Interviewer: The target is VapI, a plasmid maintenance system antidote protein from Micrococcales: MPNRNGSTLLDRTVAGEVRAEIARHRDVSVSHIAEALDIRRATLSARLNGHVPFSPSLLSDVAQLLGTSASALTARAEALIANSDRASA

The starting binder is an antibody Fv: VH: QVQLVQSGAEVKKPGSSVKVSCKASGYNLSDDYMHWVRQAPGQGLEWIGYIYLFLGQTEYNQNFKDKATITADESTNTAYMELSSLRSEDTAFYFCARGAGARLYWGQGTTVTVSS VL: DIQLTQSPSSLSASVGDRVTMSCKSSQSIYSSVQKKDLLAWYQQKPGKAPKLLIYWASTLESGVPSRFSGSGSGTDFTLTISSLQPEDIATYYCHQGSVPSTFGGGTKLEIK

Where is the site?

Designer: It centres on the target's loop from Arg26 to Ser29 and the surrounding helices. All structures and binding effects here are computed, not measured. Numbering runs sequentially along each chain; antibody residues are marked heavy or light, and the others are the target's.

Interviewer: What happens in the first round, with light glutamine 34 to lysine?

Designer: It is predicted to be harmless, but the start remains the running best. Lysine keeps the contact with His32 and rests against Asp27 and Val28, giving up a hydrogen bond to the Asp27 backbone.

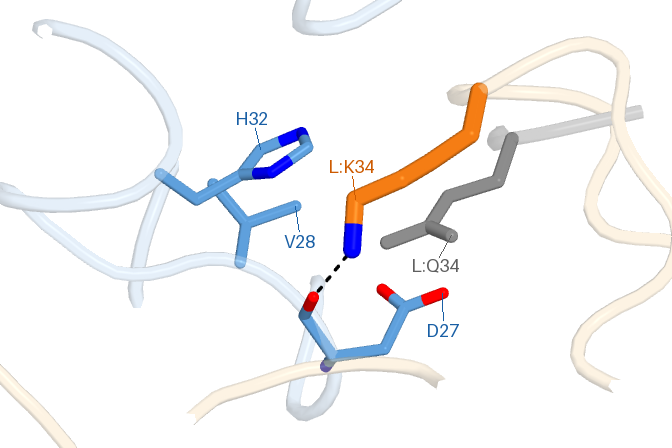
Light glutamine 34 to lysine, old side chain gray and new orange, with target Asp27, Val28 and His32 in blue. Here and below, any dashes link polar atoms that lie close in one sampled model; the text follows the consensus of the predictions, so the two can differ.

Interviewer: And heavy tyrosine 33 to serine with heavy alanine 100 to threonine?

Designer: The pair is predicted to be tolerated, without gain, and is dropped. Heavy Ser33 loses the ring's contacts with Arg26 and Ser29, while heavy Thr100 hydrogen-bonds to Ser29. The effects may cancel.

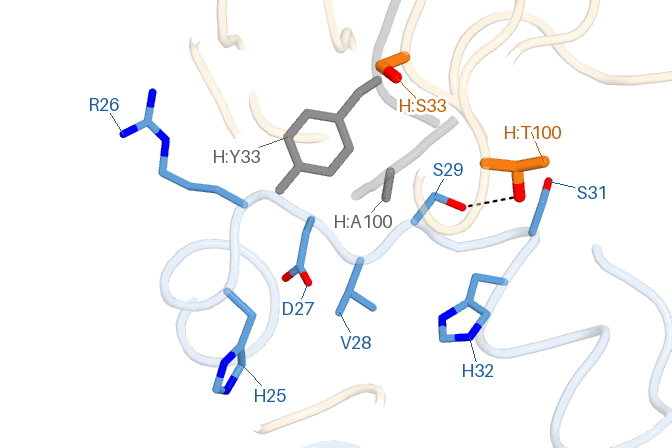
Heavy tyrosine 33 to serine and alanine 100 to threonine, near target Arg26 and Ser29.

Interviewer: What about heavy tyrosine 52 to phenylalanine?

Designer: This is predicted to bind better and becomes the running best. Without its hydroxyl, the ring contacts Ser29 instead of Ile22. Nearby adjustments may contribute: heavy Asp31 gains a salt bridge with Arg41, heavy Phe54 reaches Asn49, and heavy Arg98 no longer sits near the like-charged Arg41.

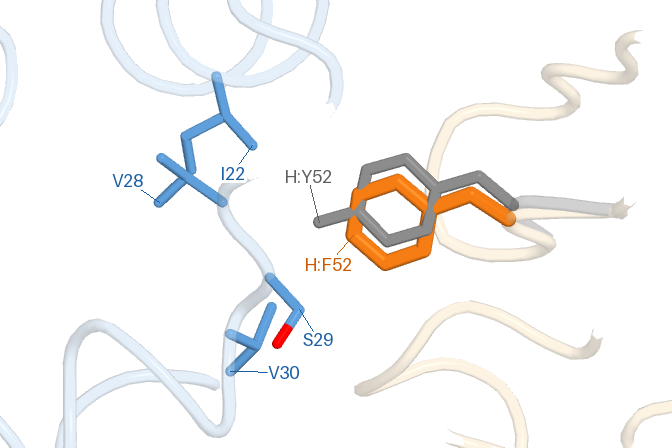
Heavy tyrosine 52 to phenylalanine, with target Ile22 and Ser29.

Interviewer: Heavy aspartate 31 to glutamine?

Designer: That gives a poorer predicted binder. Glutamine still touches Val30 but loses the salt bridge to Arg41 and the backbone hydrogen bonds to the target's Val30 and Ser31, apparently without compensation.

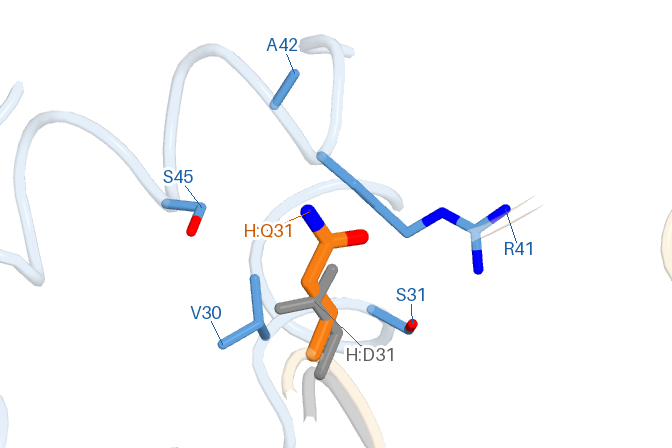
Heavy aspartate 31 to glutamine, with target Val30, Ser31 and Arg41.

Interviewer: How does heavy leucine 55 to methionine fare?

Designer: It is predicted to destabilize the complex. Methionine keeps Arg19 and Ala23 but trades Ile22 for Ala20, and heavy Asp31 loses its salt bridge. Branched leucine may fit this helix better.

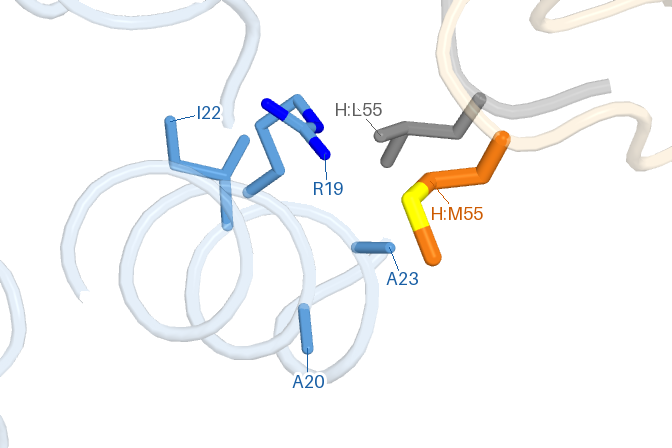
Heavy leucine 55 to methionine, with target Arg19, Ala20, Ile22 and Ala23.

Interviewer: And heavy aspartate 31 to tyrosine?

Designer: The design is predicted to bind far better, making it the running best. Tyrosine preserves the backbone bonds and Val30 contact, and lies against Arg41 and Ser45. Heavy Asp32 also gains a hydrogen bond to the target's Ser31, and heavy Phe54 exchanges Arg19 for Ser45. The ring's broad surface seems to outweigh the lost salt bridge.

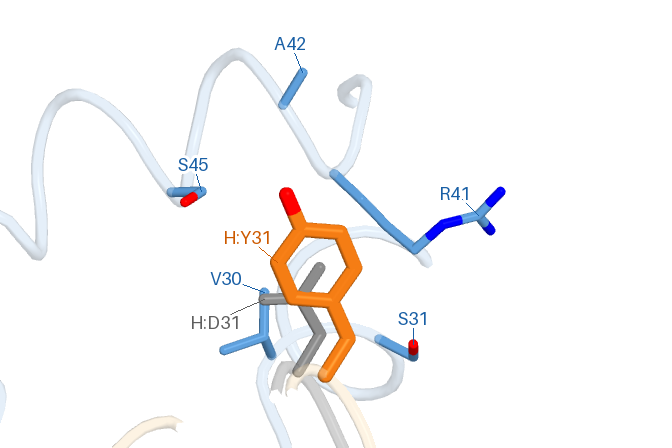
Heavy aspartate 31 to tyrosine, with target Val30, Arg41 and Ser45.

Interviewer: What of heavy tyrosine 31 to threonine plus heavy glutamine 57 to valine?

Designer: Together they are predicted to be very damaging. Heavy Thr31 hydrogen-bonds to Ser31 but no longer reaches Arg41 or Ser45. Heavy Val57 loses glutamine's hold on Ala23, including a hydrogen bond to its backbone. Either loss could matter.

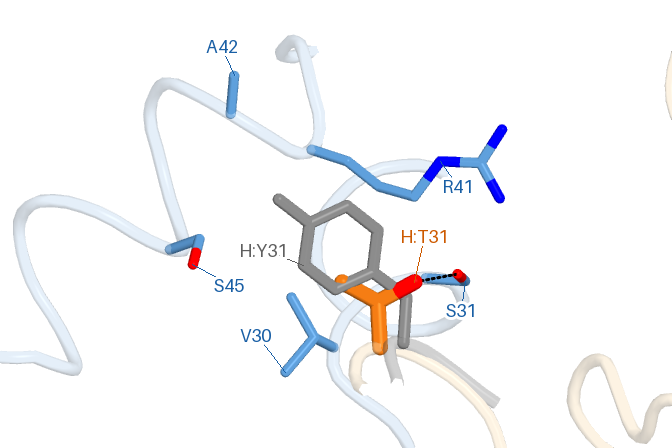
Heavy tyrosine 31 to threonine, with target Ser31, Arg41 and Ser45.

Interviewer: Light valine 33 to leucine with light glycine 97 to aspartate?

Designer: This combination is predicted to bind worse. Light Leu33 adds Leu65 and Leu66 to its contacts with His25 and Val28, while light Asp97 grazes Asp27. Repulsion between the acids is plausible, but this round cannot separate the swaps.

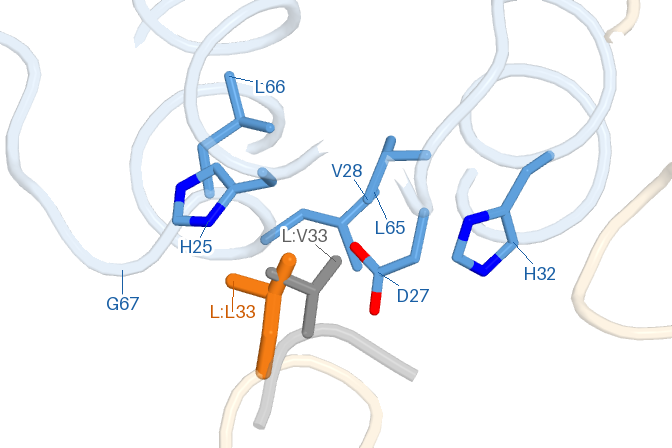
Light valine 33 to leucine, with target His25, Val28, Leu65 and Leu66.

Interviewer: How about heavy tyrosine 31 to histidine and heavy arginine 103 to asparagine?

Designer: They are predicted to be harmful together. Heavy His31 retains Val30 and Arg41 but loses Ser45 and the backbone bond to Ser31. Heavy Asn103 gives up the salt bridge with Glu35, so both may contribute.

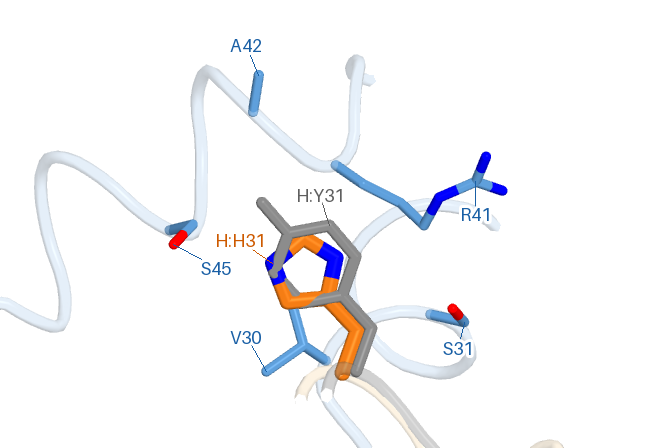
Heavy tyrosine 31 to histidine, with target Val30, Arg41 and Ser45.

Interviewer: And heavy tyrosine 31 to glutamate, alone?

Designer: It is a much poorer predicted binder. Glutamate touches Arg41 and hydrogen-bonds to Ser45, but the backbone bond to Ser31 disappears, as does heavy Phe54's contact with Ser45. A negative charge near Arg41 seems no substitute for the ring.

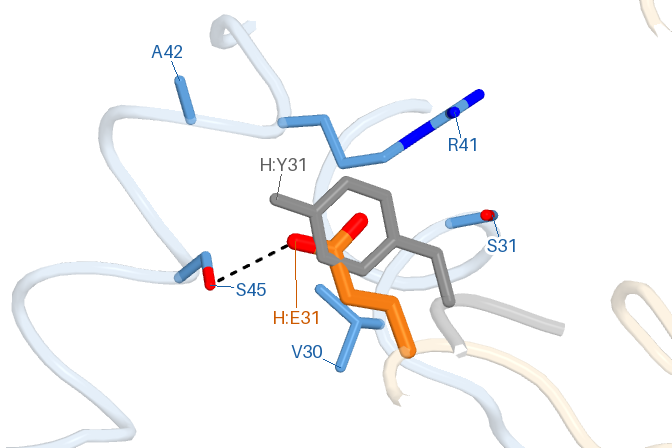
Heavy tyrosine 31 to glutamate, with target Ser31, Arg41 and Ser45.

Interviewer: What about heavy phenylalanine 52 to tyrosine with heavy phenylalanine 54 to isoleucine?

Designer: These are predicted to destabilize the complex greatly. Heavy Tyr52 adds a hydrogen bond to the Val30 backbone, but heavy Ile54 keeps only Val30, losing Ser45, Leu48 and Asn49. That lost packing probably hurts, though the pair also reverses an earlier gain.

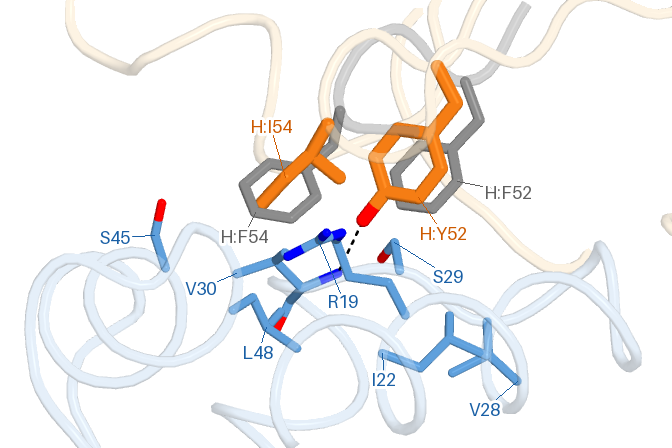
Heavy phenylalanine 52 to tyrosine and phenylalanine 54 to isoleucine, near target Val30, Ser45 and Leu48.

Interviewer: Light valine 33 to isoleucine?

Designer: It is predicted to be tolerated, leaving the running best unchanged. Like leucine, it reaches Leu65 and Leu66, so extra hydrophobic contact there appears to offer little.

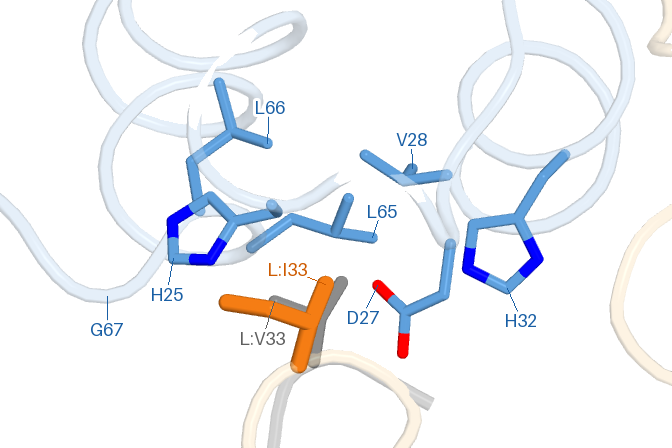
Light valine 33 to isoleucine, with target His25, Val28, Leu65 and Leu66.

Interviewer: What does heavy glycine 101 to asparagine do?

Designer: Predicted binding is about the same, so glycine stays. Asparagine only brushes Asp27 and His32, while hydrogen bonds elsewhere are both made and broken.

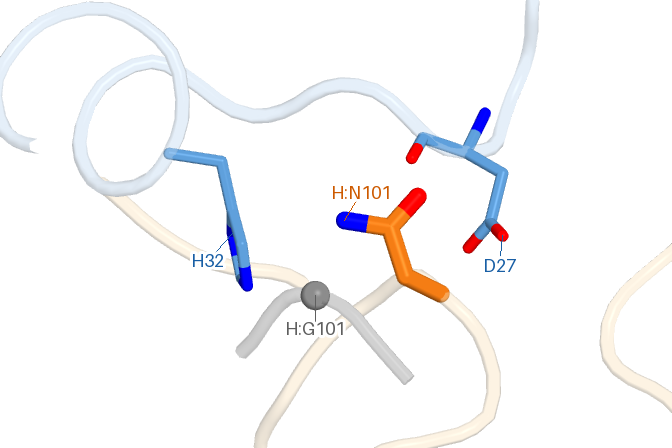
Heavy glycine 101 to asparagine, with target Asp27 and His32.

Interviewer: And light serine 31 to aspartate?

Designer: That swap is predicted to be harmful. Serine's hydrogen bond to Asp27 gives way to neighbouring negative charges, which probably repel. Light Gln34 also loses its bond to the Asp27 backbone.

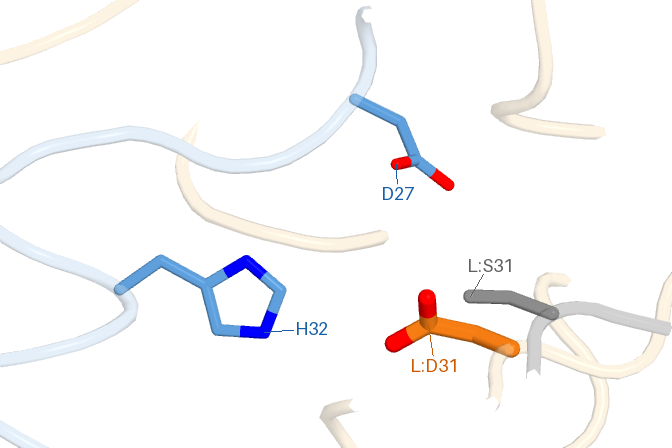
Light serine 31 to aspartate, with target Asp27 and His32.

Interviewer: Heavy aspartate 32 to leucine?

Designer: This is predicted to bind far worse. Leucine touches the target's Ser31 but cannot replace aspartate's hydrogen bonds to Ser29 and Ser31, and heavy Arg103 loses its bridge to Glu35. These serines seem to need a polar partner.

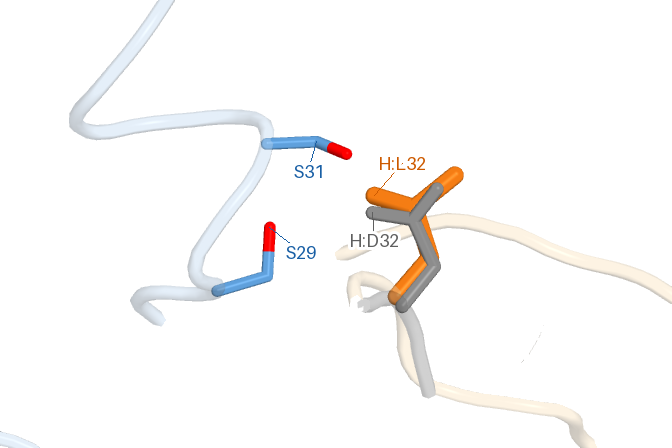
Heavy aspartate 32 to leucine, with target Ser29 and Ser31.

Interviewer: How about heavy tyrosine 50 to tryptophan with light serine 31 to arginine?

Designer: The pair is predicted to be advantageous and joins the running best. Heavy Trp50 rests against Arg26, which tyrosine scarcely reaches. Light Arg31 replaces serine's hydrogen bond to Asp27 with a salt bridge and adds a hydrogen bond to the His25 backbone. Both look useful, but neither can take sole credit.

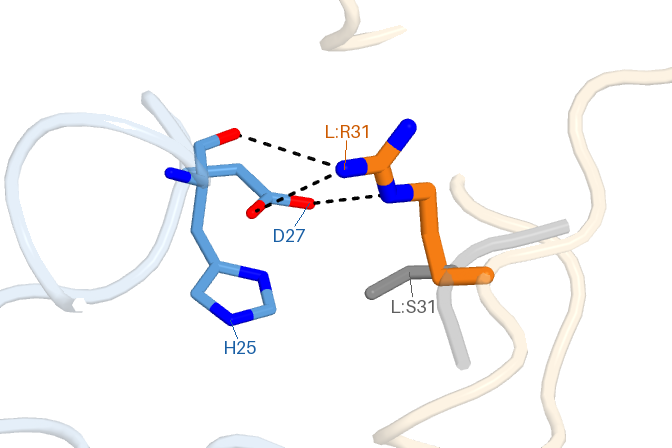
Light serine 31 to arginine, with target His25 and Asp27.

Interviewer: Which design is best overall?

Designer: The one carrying heavy Tyr31, heavy Trp50, heavy Phe52 and light Arg31, predicted to bind far better than the start: VH: QVQLVQSGAEVKKPGSSVKVSCKASGYNLSYDYMHWVRQAPGQGLEWIGWIFLFLGQTEYNQNFKDKATITADESTNTAYMELSSLRSEDTAFYFCARGAGARLYWGQGTTVTVSS VL: DIQLTQSPSSLSASVGDRVTMSCKSSQSIYRSVQKKDLLAWYQQKPGKAPKLLIYWASTLESGVPSRFSGSGSGTDFTLTISSLQPEDIATYYCHQGSVPSTFGGGTKLEIK

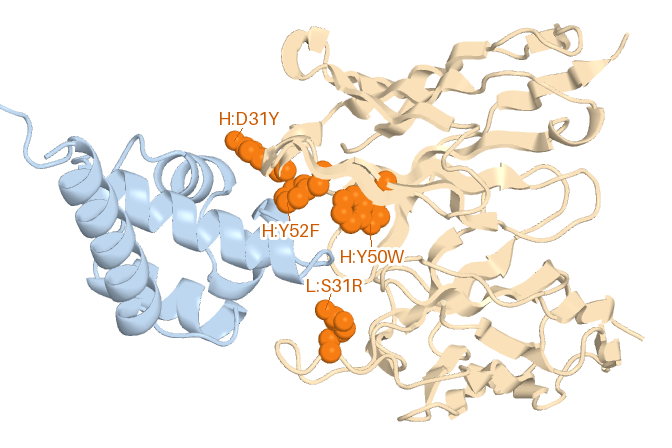
The final complex, target pale blue and binder pale orange, with changed side chains as orange spheres.

Interviewer: What does this target want from a binder?

Designer: The predictions favor tyrosine at heavy 31 against Val30, Arg41 and Ser45, aspartate at heavy 32 for the target's serines, phenylalanine at heavy 52 and leucine at heavy 55. Paired swaps suggest, less firmly, large aromatics at heavy 50 and 54, glutamine at heavy 57, and arginines at light 31 and heavy 103 facing Asp27 and Glu35. The predictions weigh against shrinking heavy Tyr31, making heavy Asp32 hydrophobic, or placing an acid beside the target's Asp27.